Researcher: The target is a bacterial carrier domain-containing protein: MTNFEKIALLEEMMELGEGSLSEETVLADIEEWDSMAALSLIFLMSENFGKELKGPQIRKLKTIKDIIDIMV

The starting nanobody, numbered sequentially along its chain, is: QVQLQESGGGLVQPGGSLRLSCTASESFKRILRFGWYRQISGKERELVARIRLGGIKADYSDSVKGRFTITRDNTKNTVYLQMNSLKRGDTAVYYCNAKEVRETGYRDIWGQGTQVTVSS

Co-folded model of the target and the binder:
Amino acid sequence: MTNFEKIALLEEMMELGEGSLSEETVLADIEEWDSMAALSLIFLMSENFGKELKGPQIRKLKTIKDIIDIMV
Amino acid sequence: QVQLQESGGGLVQPGGSLRLSCTASESFKRILRFGWYRQISGKERELVARIRLGGIKADYSDSVKGRFTITRDNTKNTVYLQMNSLKRGDTAVYYCNAKEVRETGYRDIWGQGTQVTVSS
């Protein structure tokens, strides 16, 4: 799965416009990155990538690149 | 490109229930969202229900809220529409839709449609 496809998944998850995110985007600067988005990410990682994402791991995420790097 | 196949349509009395199924030819890995649309005779196709990646919240049209439920089962590559308390006004062809992402961009994928008829 390419970084373009991974970014598209994150944009849809947070209901953002196509092309609104980049690898360098800081999560703290995204209004839509809230507790609901974090919960959605947990489901996405489990259902689409077979990975259990836990709270401490979520707190370490700072950029979109950090999320892309675990979407494997 | 993923392909969609609907099933579960049919004839049902007012107040009855039906469960529509939409099976995808591939896993949901690149599917951004699923939707059920319907086309009432003489009208344009309209959104009924939509579920996005992450699965936490679904959107429903006002006319079906509280009566219809969209769910998905990634292990079966299947999306469902549970339709309860059916009314004559729900008579339509129901279409499954998926928005897919690939390297080359986005695609809307449509099933062939399944007829739901609510009549006594």
């Amino acid at each position: 799965m390419t970084n373009f496809e991974k970014i598209a998944l994150l944009e849809e998850m947070m209901e953002l416009g196509e092309g609104s995110l980049s690898e360098e985007t800081v999560l703290a600067d995204i209004e839509e990155w809230d507790s609901m988005a974090a919960l959605s990410l947990i489901f996405l990682m489990s259902e689409n990538f077979g990975k259990e994402l836990k709270g401490p791991q979520i707190r370490k995420l700072k950029t979109i690149k950090d999320i892309i790097d675990i979407m494997v | 490109q993923v392909q969609l196949q609907e099933s579960g349509g049919g004839l049902v009395q007012p107040g009855g229930s039906l469960r529509l199924s939409c099976t995808a030819s591939e896993s949901f890995k690149r599917i951004l969202r699923f939707g059920w649309y319907r086309q009432i005779s003489g009208k344009e196709r309209e959104l009924v229900a939509r579920i996005r990646l992450g699965g936490i919240k679904a959107d429903y049209s006002d006319s079906v809220k509280g009566r219809f439920t969209i769910t998905r089962d990634n292990t079966k590559n299947t999306v469902y529409l549970q339709m309860n308390s059916l009314k004559r006004g729900d008579t339509a062809v129901y279409y499954c839709n998926a928005k897919e992402v690939r390297e080359t961009g986005y695609r809307d994928i449509w099933g062939q449609g399944t007829q739901v008829t609510v009549s006594s």

Modeller: Every structure and outcome here is a computational prediction, not a measurement.

Researcher: What's the predicted verdict on changing the binder's isoleucine 56 to phenylalanine and valine 101 to proline?

Modeller: Unfavorable: much weaker predicted binding. Ile56 in CDR2 rests against target Leu39, Ser40 and Phe43, and Val101 in CDR3 against target Phe4, Glu5 and Ala8. The variant has no reliable placement. The ring may crowd its site, or proline may distort the loop, but neither edit is isolated.

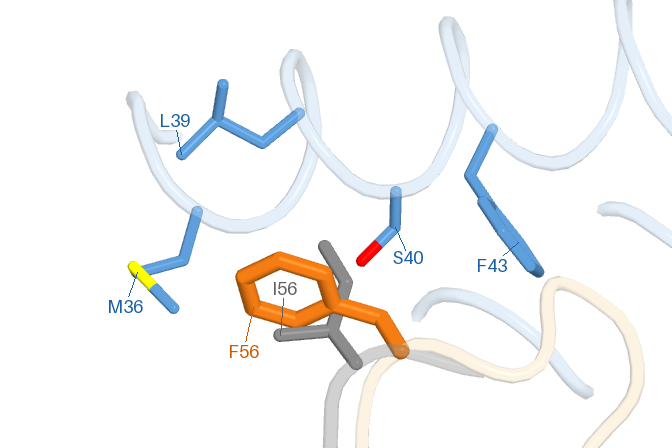
Isoleucine 56 (gray) to phenylalanine (orange), with target Met36, Leu39, Ser40 and Phe43 in blue. The close-ups each come from a single predicted structure, whose polar contacts are dashed; some don't hold up in repeat predictions, and the text doesn't count them.

Researcher: Does binding survive tyrosine 106 to phenylalanine intact?

Modeller: No, it is predicted to weaken sharply. Tyr106 in CDR3 lies against target Phe4, Ala8 and Glu18, and without its hydroxyl the binding arrangement becomes uncertain. A polar tip may suit this acidic neighborhood, though the contacts don't explain so large a drop.

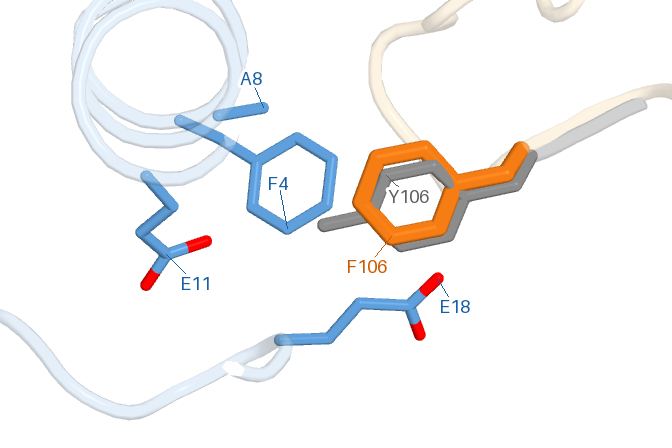
Tyrosine 106 to phenylalanine, with target Phe4, Ala8, Glu11 and Glu18.

Researcher: Is leucine 32 to histidine a gain, a loss or neutral?

Modeller: A large predicted loss. Leu32 in CDR1 meets Ala8, Leu9 and Glu12 on a target helix, whereas the variant yields no convincing complex. Histidine's polar ring probably fits this largely nonpolar patch poorly.

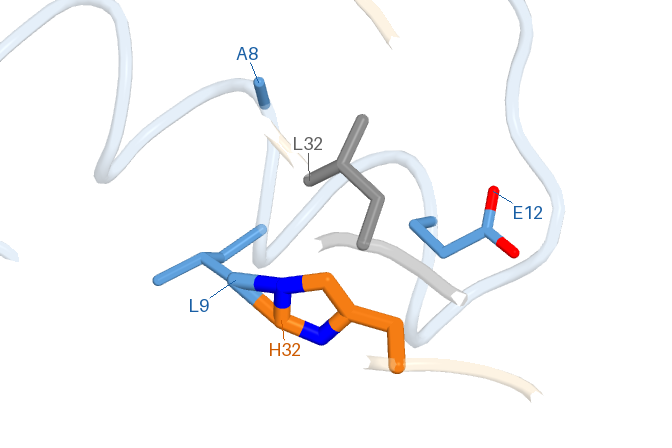
Leucine 32 to histidine, with target Ala8, Leu9 and Glu12.

Researcher: Does lysine 29 to leucine, with lysine 57 to glycine, make the binder stick better?

Modeller: No, predicted binding stays roughly where it was, so the starting design remains the baseline. In CDR1, Leu29 keeps lysine's contact with target Met1 and adds Asn48. Position 57 in CDR2 has no stable contact either way. Salt bridges from binder Arg52 to target Glu12 and binder Arg72 to target Glu47 disappear, perhaps offsetting the added packing.

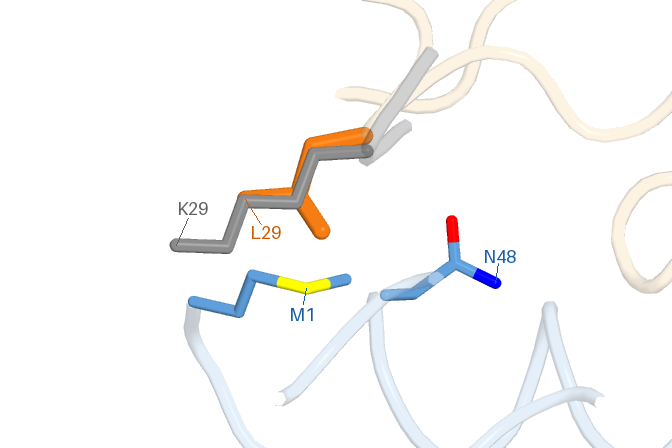
Lysine 29 to leucine, with target Met1 and Asn48.

Researcher: Would you estimate that glycine 55 to alanine strengthens, weakens or preserves binding?

Modeller: Strengthens, by this estimate, and Ala55 enters the baseline. Neither residue consistently touches the target, and binder Arg52 loses its salt bridge to target Glu12, so the contacts don't explain the gain. Alanine may steady CDR2 by restricting its backbone.

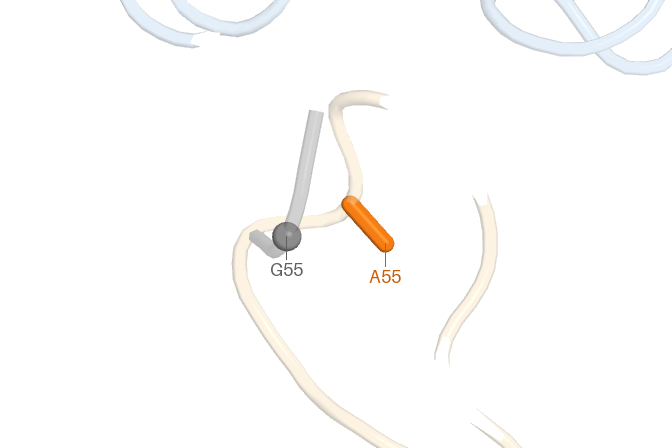
Glycine 55 to alanine, with no target residue near enough to draw.

Researcher: What's the verdict on leucine 53 to proline?

Modeller: Indifferent: no real predicted change, so leucine stays. Leu53 in CDR2 contacts target Leu9 and Leu44. Proline keeps both and adds target Glu12, which binder Arg33 also packs against in this variant, without apparent benefit.

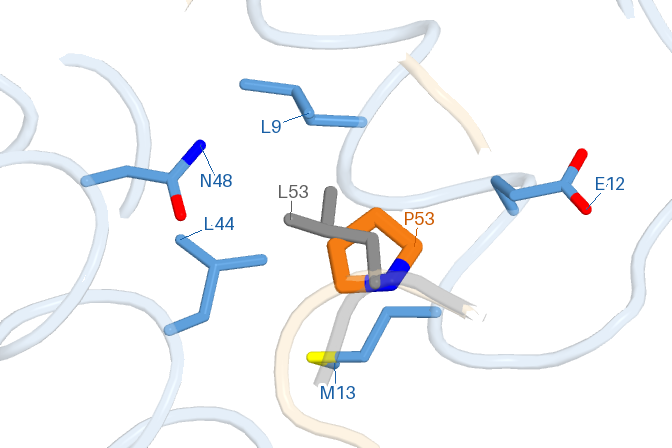
Leucine 53 to proline, with target Leu9, Glu12, Met13, Leu44 and Asn48.

Researcher: Does binding survive lysine 29 to leucine on its own?

Modeller: No, predicted binding weakens. Lysine touches target Met1, while leucine also reaches Asn48 and Phe49, so more contact need not help. Losing positive charge near an acidic target may hurt. However, the earlier neutral variant loses that charge too, and its differences at binder positions 55 and 57 leave the cause unsettled.

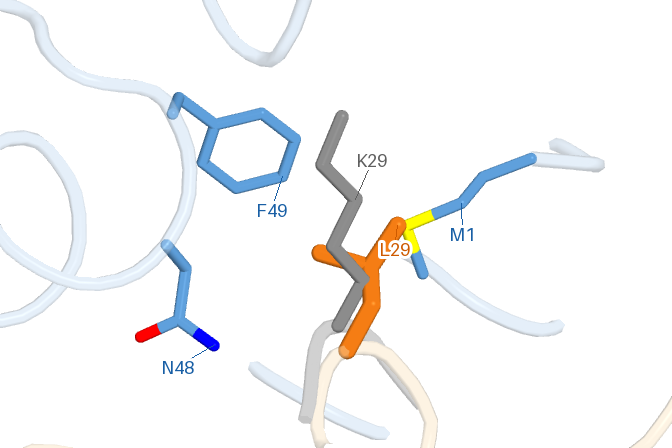
Lysine 29 to leucine, with target Met1, Asn48 and Phe49.

Researcher: Label arginine 30 to leucine as gain, loss or neutral.

Modeller: A predicted loss. Arg30 in CDR1 packs against target Glu5 and forms a salt bridge with it. Leucine touches target Met1 and Glu5 but cannot pair charges. Binder Leu53 also loses target Leu44, and binder Gly54 its backbone hydrogen bond to target Ser40. New contacts from binder Arg33, Lys99 and Tyr106 apparently don't compensate.

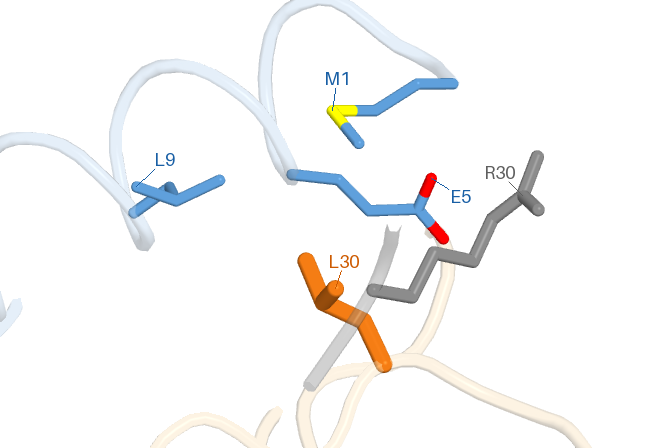
Arginine 30 to leucine, with target Met1, Glu5 and Leu9.

Researcher: Does arginine 52 to lysine, with arginine 102 to glutamine, improve binding?

Modeller: No, predicted binding is far worse. Arg52 in CDR2 hydrogen-bonds to the backbone of target Glu12 and Met13, lies against Glu12 and Glu15, and forms a salt bridge with Glu15. Arg102 in CDR3 only grazes target Phe4 and Glu5. The variant cannot be placed reliably. Lysine may fail to reproduce arginine's hydrogen bonds, but either edit could be responsible.

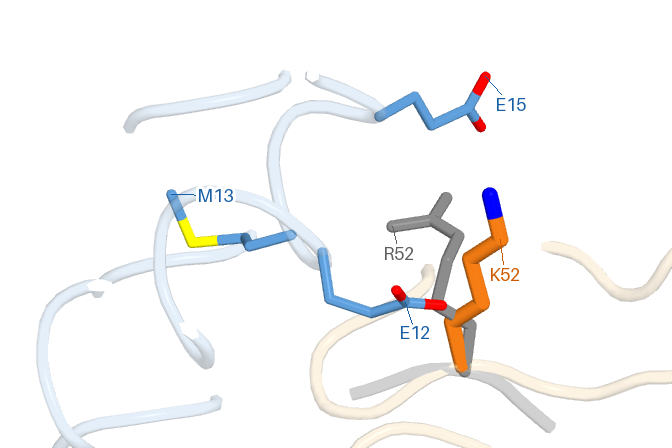
Arginine 52 to lysine, with target Glu12, Met13 and Glu15.

Researcher: Does arginine 52 to isoleucine strengthen, weaken or preserve binding?

Modeller: Weakens, by this prediction. Isoleucine still touches target Glu12 and Glu15 but loses the hydrogen bonds and salt bridge, suggesting that packing alone is insufficient here.

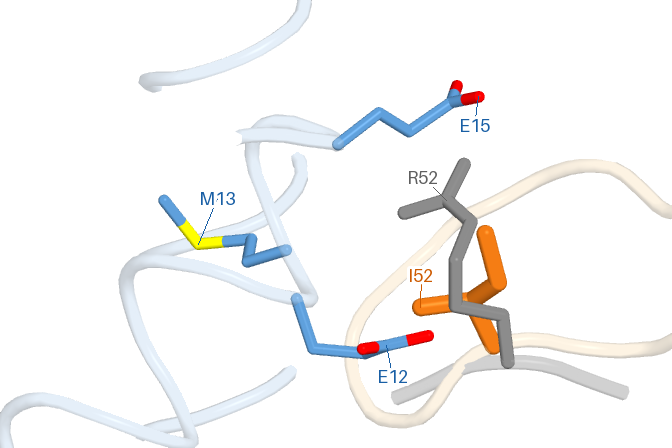
Arginine 52 to isoleucine, with target Glu12, Met13 and Glu15.

Researcher: What's the verdict on arginine 30 to asparagine plus glutamate 103 to aspartate?

Modeller: Unfavorable: weaker modelled binding. Binder Asn30 replaces the salt bridge to target Glu5 with a hydrogen bond. In CDR3, Asp103 keeps a backbone hydrogen bond to that glutamate, but puts negative charge near it and loses contact with target Thr2. Binder Leu53 gains target Asn48. Both edits plausibly worsen the charge match, and their effects can't be separated.

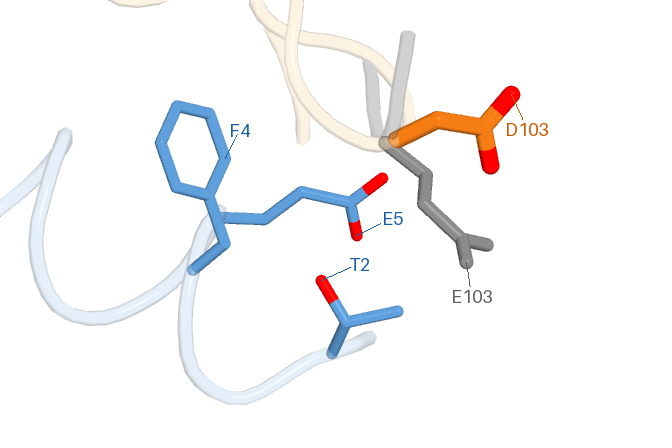
Glutamate 103 to aspartate, with target Thr2, Phe4 and Glu5.

Researcher: Does binding survive arginine 30 to tyrosine intact?

Modeller: No, it is expected to weaken. Tyrosine rests against target Met1 and Glu5 without arginine's salt bridge. The leucine and asparagine variants lack that bridge too, which points to charge pairing as the need here.

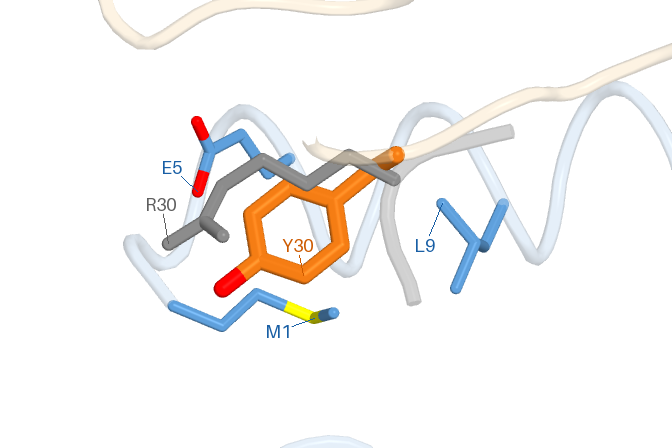
Arginine 30 to tyrosine, with target Met1, Glu5 and Leu9.

Researcher: Gain, loss or neutral for tyrosine 106 to arginine?

Modeller: A computed loss. Arginine keeps target Ala8 and Glu18 and forms a salt bridge with Glu11, but gives up Phe4. Binder Leu53 gains target Asn48, while binder Lys99 loses its bridge to target Glu18. The lost aromatic contact and bridge may outweigh the additions.

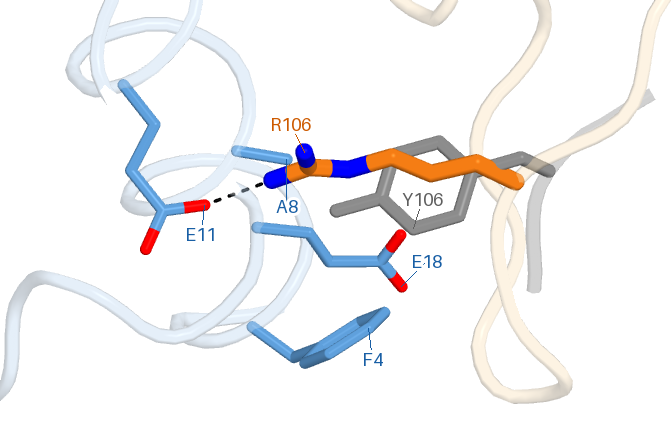
Tyrosine 106 to arginine, with target Phe4, Ala8, Glu11 and Glu18.

Researcher: Does lysine 99 to arginine make the binder stick better?

Modeller: Yes, predicted binding improves, and Arg99 joins the baseline. Both residues form a salt bridge from CDR3 to target Glu18, but arginine's broader charged group may offer better geometry. Binder Glu103 also gains a backbone hydrogen bond to target Thr2, while binder Ile56 loses target Leu39.

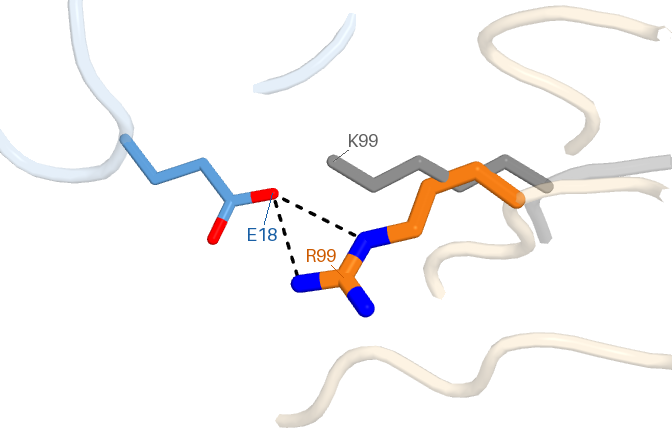
Lysine 99 to arginine, with target Glu18.

Researcher: What's your estimate for phenylalanine 34 to isoleucine with glutamate 103 to glycine?

Modeller: They strengthen predicted binding, and both are kept. Position 34 in CDR1 makes no lasting target contact before or after. Binder Gly103 retains the backbone hydrogen bond to target Glu5 but loses the one to Thr2, and binder Thr104 now meets target Phe4. Removing negative charge or freeing the loop may help, though neither edit can take sole credit.

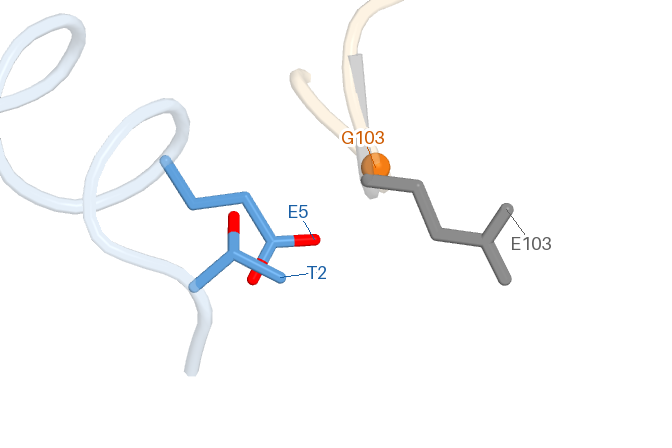
Glutamate 103 to glycine, with target Thr2 and Glu5.

Researcher: What's the verdict on leucine 53 to valine?

Modeller: Favorable: stronger predicted binding, making this the baseline. Valine keeps target Leu9 and Leu44 and adds Glu12 and Met13, while binder Arg33 gains packing against target Glu12. The neutral proline variant has all of these except Met13, so that nonpolar contact may be the difference, although the baselines also differ.

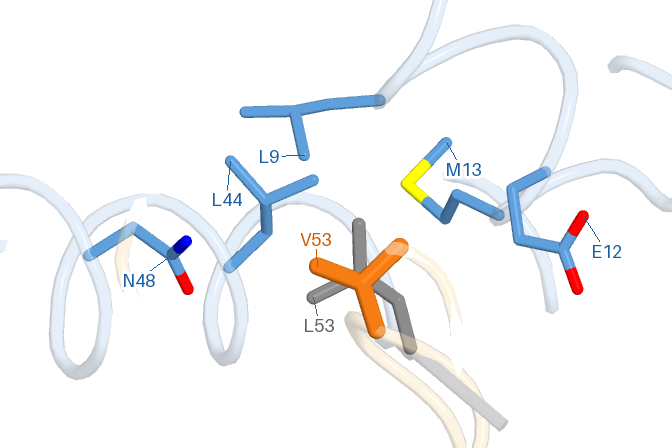
Leucine 53 to valine, with target Leu9, Glu12, Met13, Leu44 and Asn48.

Researcher: Which design is best overall?

Modeller: The one carrying Ile34, Val53, Ala55, Arg99 and Gly103. It is predicted to be far better than the start, with a confidently modelled interface: QVQLQESGGGLVQPGGSLRLSCTASESFKRILRIGWYRQISGKERELVARIRVGAIKADYSDSVKGRFTITRDNTKNTVYLQMNSLKRGDTAVYYCNAREVRGTGYRDIWGQGTQVTVSS

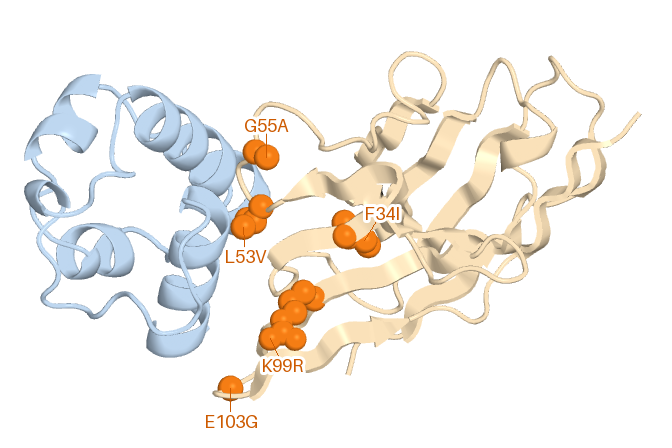
The final complex, with the target pale blue, the binder pale orange and the changed side chains as orange spheres.

Researcher: What does this target want from a binder?

Modeller: The predictions favor positive charges facing its glutamates: binder Arg30, Arg33, Arg52, Arg72 and Arg99 pair with target Glu5, Glu12, Glu15, Glu47 and Glu18, respectively. For packing against the target's helices, they favor aliphatic side chains at binder Leu32, Val53, Ile56 and Val101, and tyrosine at 106. Small residues suit binder positions 55 and 103, though the evidence for Gly103, as for Ile56 and Val101, comes from paired edits.

They disfavor removing arginine at binder position 30 or 52, putting histidine at 32, and replacing Tyr106 with phenylalanine or arginine. Above all, they argue against trading a salt bridge for extra packing.